# Redesigning a Minibinder for a STAS/SEC14 Domain-Containing Protein

The target is a STAS/SEC14 domain-containing protein from Bacillaceae; the sequence shown may be one domain of it.

Target sequence: MMLEILNSRDPSTVVVSFAGKATKEDAERLDKHVQVQFKEDEKFNVLAFINDIDGTNFSGIINGFKVDIKRWNQFNKFAVITEMELAGNLASLANYLPGIRVKYFKPFEEEDAWSWILAEGEPE

Starting binder, 88 residues: LKKFKKDLLKVSKDYFKDLKKKVEEAKGEDAKELPEDIDEIMKSLKEMIKNADSKGLGSIIQYLALRVGVFSKDEKFVERFMKVAKAN

Predicted starting complex, target first:
């Protein structure tokens, strides 16, 4: 099992933990959770703890994209909490863009992730 | 804006074409439907990119980079998405 849906301190934010292998079942469980918790016109944030991911499960990768596309207009802020080395490069991507929708945090920066997610106002 | 859309579409198309090739070569369980799913993803993504303003394109490339970098661990395509962002 790769996906765990965790308790959230904010009803508008889905908290998840990903580790190991992303599966089609994981994508479906997350989509179902969102379907139950939010109306189709309600936006929500994601705070994701991401551990060592096995990037070789194509069914999970592809079904993850399907959920992203299905829910595209509902996504607001996406905070990624990870120790992955490549997060630094990914974080710099936003420096060239007219707004920040995805932000990367180290595990010891969890409160900074929440501060960013809960900041009032639209994504910039 | 037209250049940003053009550049993002090209990298996205290349990524999903490469992904489809890998799927077909791997012959994993239940992988037989995945090439068609990839086609549907790319069709929807093309529409999203066509209809996006500058902020929307920024959101799209950030999510693509997240999925490609973190979940697919494809550093070469992450670098290509980074180049698109830097050029715009």
């Amino acid at each position: 099992m790769m996906l765990e849906i965790l308790n959230s301190r904010d009803p508008s934010t889905v908290v998840v933990s990903f580790a190991g292998k992303a599966t089609k079942e994981d994508a479906e469980r997350l989509d179902k959770h969102v379907q139950v918790q939010f109306k189709e016109d309600e936006k929500f944030n994601v705070l994701a703890f991401i551990n060592d991911i096995d990037g070789t499960n194509f069914s999970g990768i592809i079904n993850g994209f399907k959920v992203d596309i299905k829910r595209w207009n509902q996504f607001n802020k996406f905070a990624v909490i990870t120790e992955m080395e490549l997060a630094g490069n990914l974080a710099s991507l936003a420096n060239y863009l007219p707004g920040i929708r995805v932000k990367y945090f180290k595990p010891f920066e969890e409160e900074d992730a929440w501060s960013w997610i809960l900041a009032e106002g639209e994504p910039e | 804006l037209k250049k940003f859309k053009k550049d993002l579409l090209k990298v996205s198309k290349d990524y999903f074409k490469d992904l489809k090739k890998k799927v077909e070569e791997a012959k994993g369980e239940d992988a037989k439907e995945l090439p068609e799913d990839i086609d549907e993803i790319m069709k929807s993504l093309k529409e999203m990119i066509k209809n996006a303003d500058s902020k929307g394109l920024g959101s799209i490339i950030q999510y693509l980079a997240l999925r490609v970098g973190v979940f697919s661990k494809d550093e070469k395509f992450v670098e290509r998405f980074m180049k698109v962002a830097k050029a715009n």

Every structure and every effect on binding described here is a model's prediction, presumably a reasonable guess, and none has been measured in the laboratory.

## M82->I

What happens when M82, on the binder's helix 4, becomes isoleucine in the starting design, the first incumbent? Predicted affinity stays about the same, so the incumbent keeps its methionine. M82 touches the target's S92 and L93. I82 still reaches L93 but exchanges S92 for N89. One nonpolar side chain takes over from another, which probably explains why so little changes.

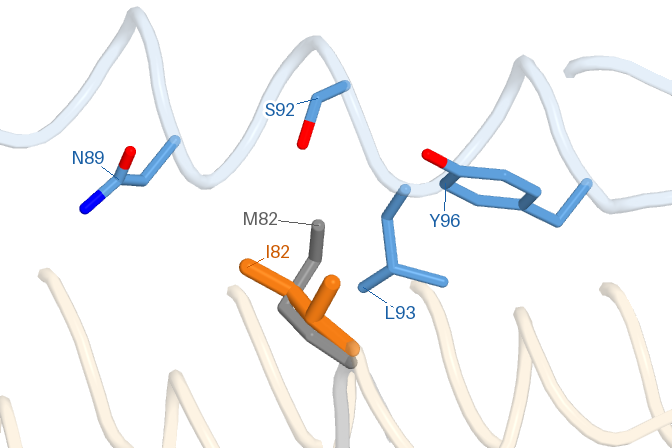
Close-up of M82->I, with the old side chain in gray, the new one in orange and the target's N89, S92, L93 and Y96 in blue. These views use one predicted model apiece and draw its polar contacts as dashes; the text follows the consensus of the predictions, so the two can differ.

## D37->L

Can D37, on the binder's helix 2, give up its negative charge for a leucine? In silico, this candidate performs about as well as the incumbent, which stays unchanged. D37 forms a salt bridge with the target's K66. L37 loses that bridge, yet it stays against K66 and adds a contact with the target's I62. The new nonpolar contact may roughly pay for the lost charge pairing. Elsewhere, the binder's S44 loses its contact with the target's I69.

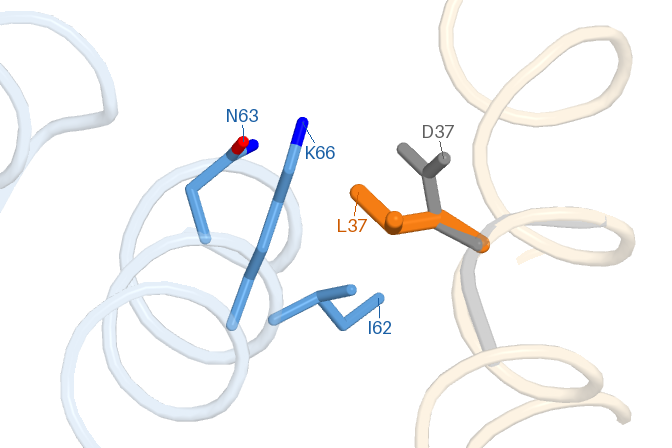
Close-up of D37->L, with the target's I62, N63 and K66.

## K17->E/M82->I

Does the isoleucine at position 82 fare differently when K17, on helix 1, also becomes glutamate? The pair is predicted to bind about as well as the incumbent, and neither replacement is kept. Position 17 has no steady contact with the target before or after, so reversing its charge has little nearby to act on. I82 now touches only the target's N89, where M82 touches S92 and L93. The contacts alone don't explain why that smaller footprint carries no predicted cost.

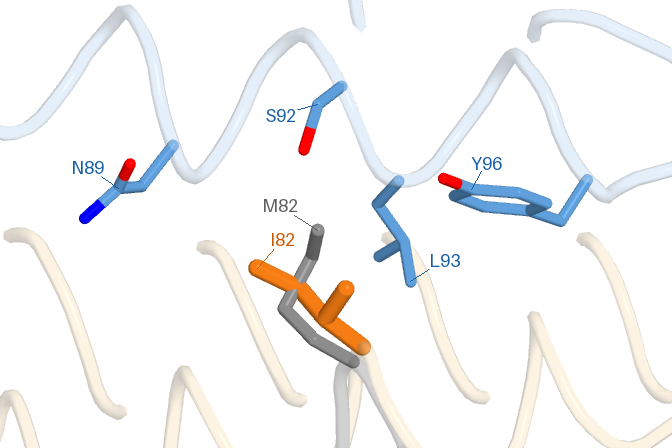
Close-up of M82->I, with the target's N89, S92, L93 and Y96.

## P35->V/Q62->E/G69->A

What do three replacements do together: P35->V on helix 2, and Q62->E and G69->A on helix 3? This candidate outperforms the incumbent in silico and takes its place, so all three are carried forward.

The clearest change in contacts is at position 62. Q62 touches the target's L97, I100, R101 and V102, and its side chain hydrogen-bonds to the backbone of G99, R101 and V102. E62 keeps the hydrogen bonds to R101 and V102, loses the one to G99, and exchanges L97 for L93. A negative charge beside the positively charged R101 is plausibly favorable. V35 has no steady target contact, and A69 only grazes the target's L86 and L90. Because the three arrive together, the gain can't be assigned to any one of them.

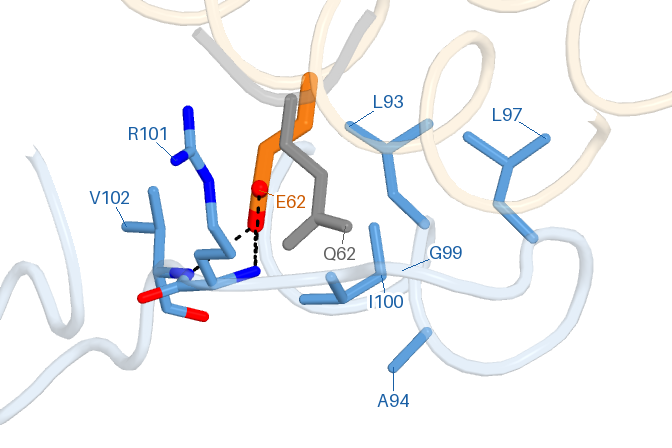
Close-up of Q62->E, with the target's L93, A94, L97, G99, I100, R101 and V102.

## L19->I/I60->Y

Can the binder exchange L19 on helix 1 for isoleucine and I60 on helix 3 for tyrosine? Predicted affinity falls, and the incumbent keeps both original residues. L19 touches the target's F58 and I62, while I19 holds only I62. At position 60, isoleucine rests against the target's W72, but tyrosine makes only slight contact with it. The binder's A26 also loses its contact with F58. Reduced nonpolar contact at both sites may account for the drop, though the pair doesn't show which replacement matters more.

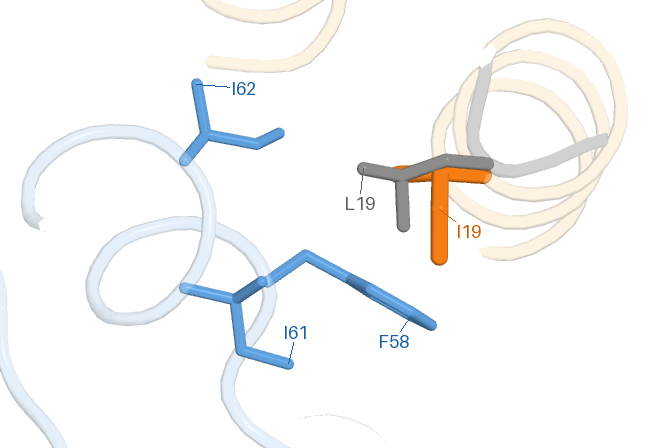
Close-up of L19->I, with the target's F58, I61 and I62.

## D30->L/M48->F

What if D30, in the loop between helices 1 and 2, becomes leucine while M48 on helix 2 becomes phenylalanine? The candidate is predicted to bind about as well as the incumbent, and neither replacement is adopted. D30 has only a slight contact with the target's S59, and L30 has no steady one. F48 touches the same two target residues as M48, I69 and W72. Both side chains are large and nonpolar, so this patch probably accepts either.

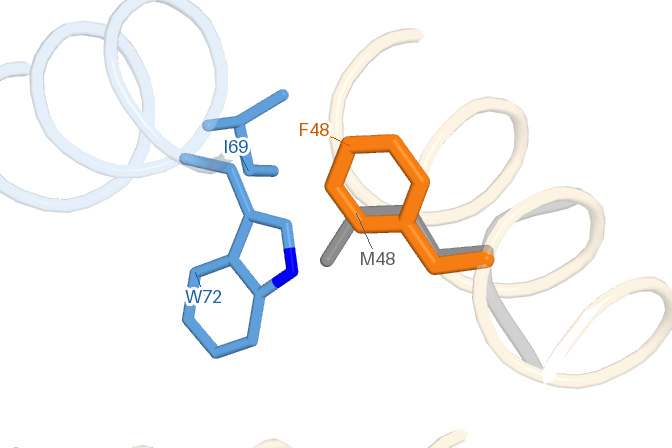
Close-up of M48->F, with the target's I69 and W72.

## Y15->K/D37->R/K86->G

How does the binder cope with Y15->K on helix 1, D37->R on helix 2 and K86->G on helix 4, all at once? Binding is predicted to be impaired badly, and none of the three is kept. In the incumbent, Y15 touches the target's F65, D37 touches I62 and pairs with K66, and K86 lies against Y96. The model can't place this candidate reliably on the target, so there are no new contacts to compare. One likely problem is that R37 would bring a positive charge toward the positive K66. The combination doesn't separate that effect from the other two losses.

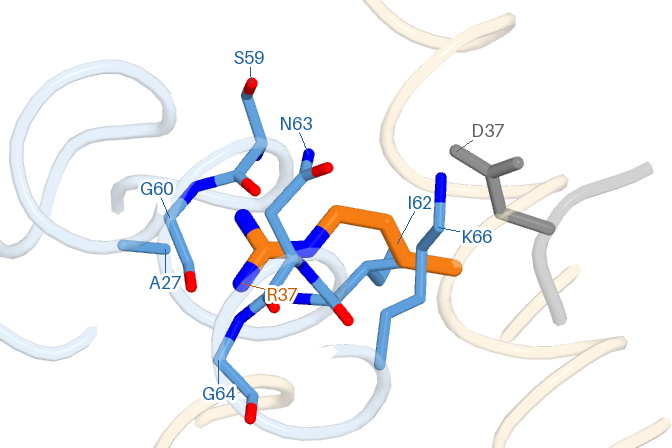
Close-up of D37->R, with the variant laid onto the earlier design's pose and the target's A27, S59, G60, I62, N63, G64 and K66.

## R67->F

Does R67, on helix 3, need its charge, or will phenylalanine do? Predicted affinity barely moves, so the arginine remains. R67 makes a salt bridge with the target's D68, and its side chain hydrogen-bonds to the backbone of I61 and G64. F67 gives all of that up but still touches I61, G64 and F65. Contact between two aromatic rings, F67 and the target's F65, may make up for the lost polar interactions.

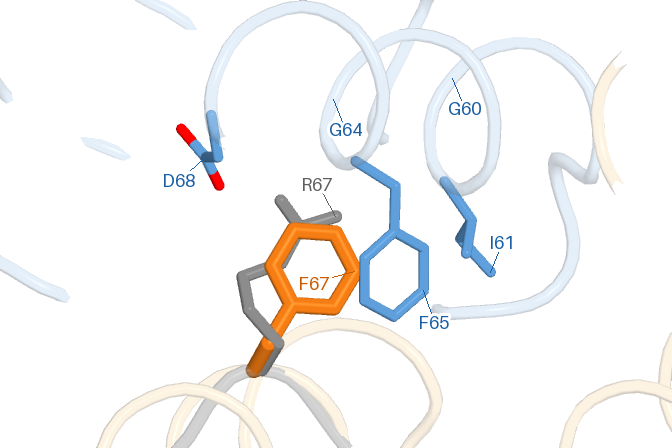
Close-up of R67->F, with the target's G60, I61, G64, F65 and D68.

## F4->D/F16->M

What follows when two phenylalanines on helix 1 are replaced, F4 by aspartate and F16 by methionine? The candidate is predicted to improve binding and becomes the incumbent, with both replacements carried forward.

F4 touches the target's L97, while D4 has no steady contact. M16 keeps the contact with the target's F65 that F16 makes. Methionine is flexible and nonpolar, so it can plausibly serve against that aromatic ring. Other contacts shift in both directions: the binder's L64 gains F65, while Y15 loses it. The contacts don't explain why losing F4 goes unpunished, and the gain belongs to the pair.

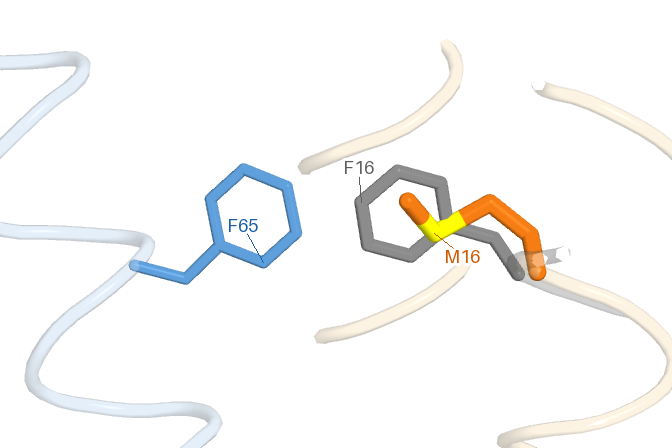
Close-up of F16->M, with the target's F65.

## V70->L/K86->D

Would a larger side chain at V70 on helix 3, together with a reversed charge at K86 on helix 4, suit the target? This candidate underperforms the incumbent in silico, and both replacements are dropped. V70 touches the target's I50 and I53. L70 keeps I50, loses I53, and reaches V80, T82 and M84 instead. At position 86, lysine lies against the target's Y96, whereas aspartate only grazes it. The extra contacts around L70 clearly don't rescue the pair. The weakened contact with Y96 may contribute, but the two effects can't be separated here.

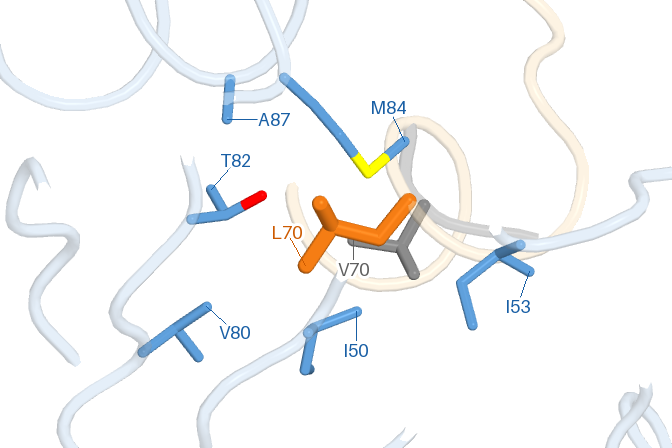
Close-up of V70->L, with the target's I50, I53, V80, T82, M84 and A87.

## D37->E/K55->Q

Can D37 take a longer acidic side chain while K55, on helix 3, becomes a neutral glutamine? Predicted binding holds level, and the incumbent is unchanged. E37 keeps the salt bridge with the target's K66 but loses contact with I62. Q55 still touches P98 and G99, and its side chain adds a hydrogen bond to the backbone of G99. Elsewhere, E62 loses its contact with the target's L93. Preserving the negative charge opposite K66 may help to keep the balance.

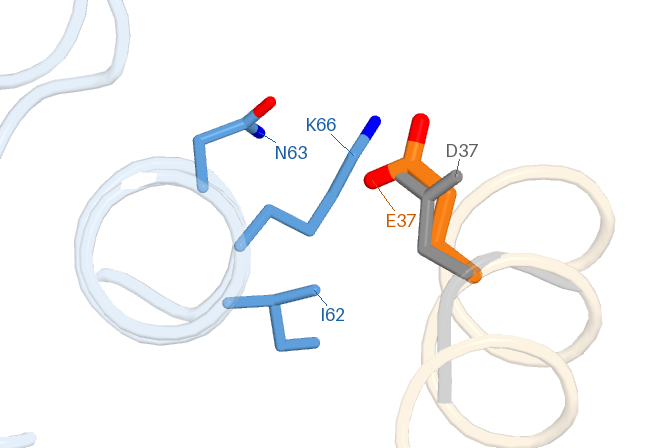
Close-up of D37->E, with the target's I62, N63 and K66.

## E33->Y

What is the salt bridge at E33, on helix 2, worth? Tyrosine there leaves predicted affinity about where it was, so the incumbent keeps its glutamate. E33 pairs with the target's K24, and Y33 has no steady contact with the target at all. The likely reading is that this charge pair contributes little to the predicted binding.

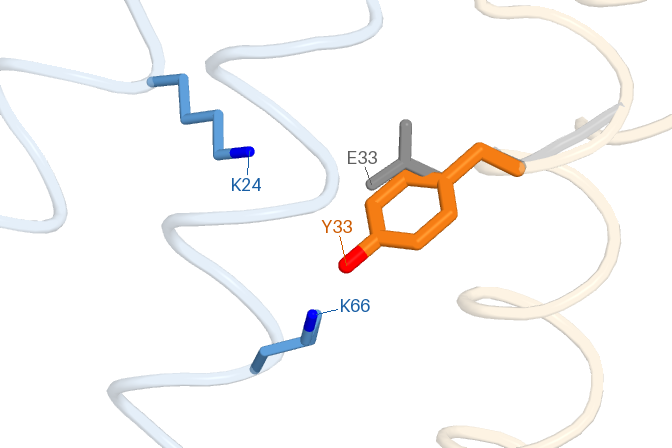
Close-up of E33->Y, with the target's K24 and K66.

## K22->S/Y63->V

Can two larger side chains shrink together, K22 on helix 1 to serine and Y63 on helix 3 to valine? Predicted affinity falls, and neither replacement is kept. S22 still touches the target's F58, as K22 does. The loss at position 63 is greater: Y63 touches F65, D68 and W72 and hydrogen-bonds to D68, while V63 keeps only W72. Valine is probably too small to cover this part of the target, although the paired change leaves some doubt.

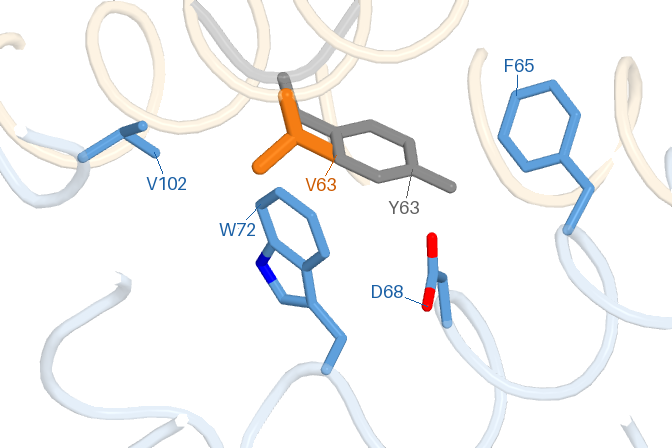
Close-up of Y63->V, with the target's F65, D68, W72 and V102.

## I41->D/E62->Y

What does the model make of a charge at I41 on helix 2, combined with an uncharged aromatic ring at E62 on helix 3? Binding is predicted to be far weaker, and the incumbent stands. I41 touches the target's F65 and K66; D41 touches I62 instead. E62 contacts L93, I100, R101 and V102, with side-chain hydrogen bonds to the backbone of R101 and V102, but Y62 is left with L97 alone. A charged D41 beside the nonpolar I62 is probably unfavorable. How much of the large drop comes from each position remains open.

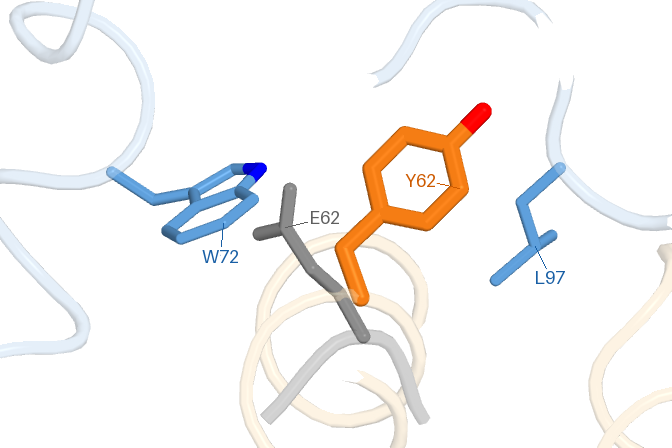
Close-up of E62->Y, with the old binder laid onto the new pose and the target's W72 and L97.

## I60->L/E62->K/V70->T

How does helix 3 take three replacements at once: I60->L, E62->K and V70->T? The candidate is predicted to impair binding, and all three are left behind. L60 keeps the contact with the target's W72. T70 holds I50 but exchanges I53 for L86. K62 touches L93, A94 and L97, and its side chain hydrogen-bonds to the backbone of A94, L97 and I100. It also sits near the target's R101, so repulsion between two positive charges may outweigh the new hydrogen bonds. That remains an inference, since the three changes come together.

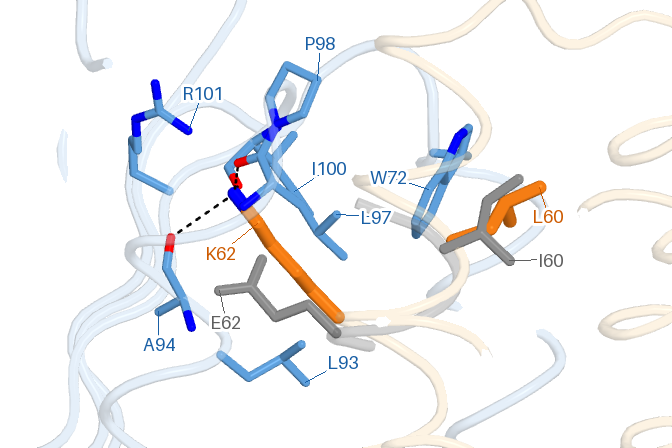
Close-up of E62->K and I60->L, with the target's W72, L93, A94, L97, P98, I100 and R101.

## K86->L

Is the lysine at position 86 useful only for its bulk? With leucine there, predicted affinity falls, and the incumbent keeps K86. L86 still touches the target's Y96, so that contact alone doesn't explain the result. The loss of lysine's positive charge near the aromatic ring may matter. Some contacts also shift elsewhere, including the loss of E62's hydrogen bond to the backbone of R101.

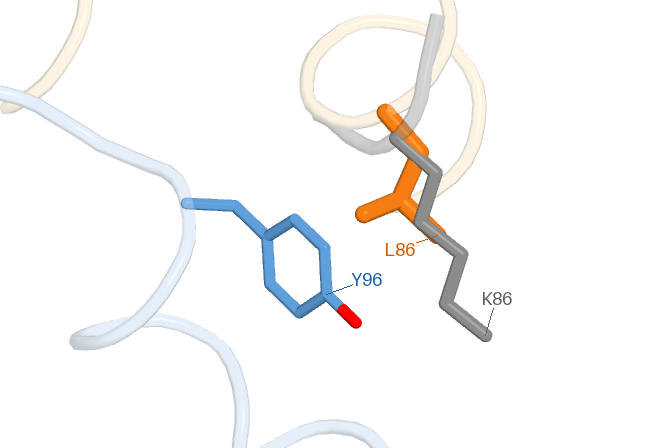
Close-up of K86->L, with the target's Y96.

## Y63->W

What does an even larger aromatic side chain do at Y63 on helix 3? Tryptophan outperforms tyrosine in silico, and this candidate becomes the incumbent. W63 keeps every target contact that Y63 makes, with F65, D68 and W72, including the hydrogen bond to D68, and adds I69. As the only replacement here, it accounts for the predicted gain. Its larger aromatic surface is the likely reason.

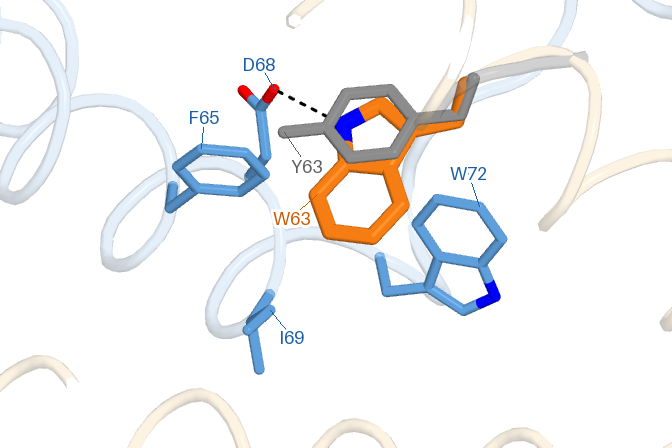
Close-up of Y63->W, with the target's F65, D68, I69 and W72.

## The best design

The Y63->W candidate is the overall best, and it is predicted to bind far better than the starting design. It carries F4->D, F16->M, P35->V, Q62->E, Y63->W and G69->A.

Final binder: LKKDKKDLLKVSKDYMKDLKKKVEEAKGEDAKELVEDIDEIMKSLKEMIKNADSKGLGSIIEWLALRVAVFSKDEKFVERFMKVAKAN

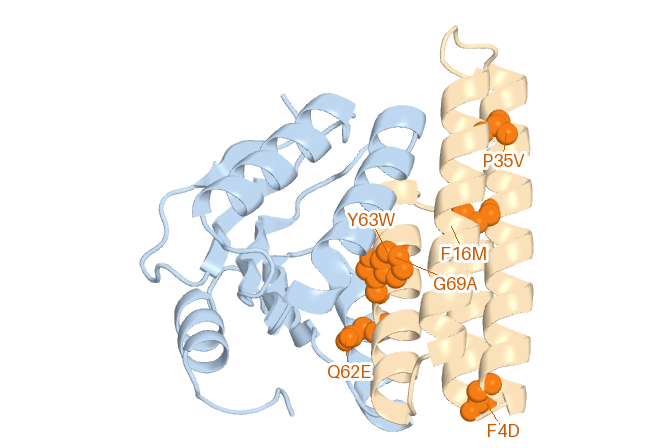
The whole final complex, with the target in pale blue, the binder in pale orange and the side chains that differ from the start as orange spheres.

## What this target wants from a binder

The predictions favor a broad nonpolar face on the binder's helices 1, 2 and 3, set against the target's F58, I62, F65, I69 and W72. Position 63 gives the clearest lesson: a large aromatic side chain suits it, with tryptophan ahead of tyrosine, and valine appears in a weaker pair. Methionine at position 16 is compatible with F65, though its benefit is tied to F4->D. Nonpolar residues also look sensible at positions 19, 41, 60 and 70, where the evidence comes only from combined changes.

Near the target's R101, the predictions favor glutamate at position 62. It arrives in a successful trio, while lysine and tyrosine appear there only in weaker combinations, so the preference is reasonable but not isolated. At position 86, lysine is the better supported choice near Y96: leucine alone lowers predicted affinity, and aspartate and glycine appear only in losing combinations.

Not every visible contact earns its keep. Replacing the charged residue at position 33, 37 or 67 with an uncharged one, each on its own, leaves predicted binding about the same despite a lost salt bridge. Position 82 likewise accepts methionine or isoleucine.

What to avoid follows from this: a small side chain at 63, a charge at 41, a positive charge at 62 and the loss of lysine at 86. Arginine at 37, facing the target's K66, also looks risky. Of these warnings, only the one about position 86 rests on a replacement tested alone; the others come from combinations and deserve more caution.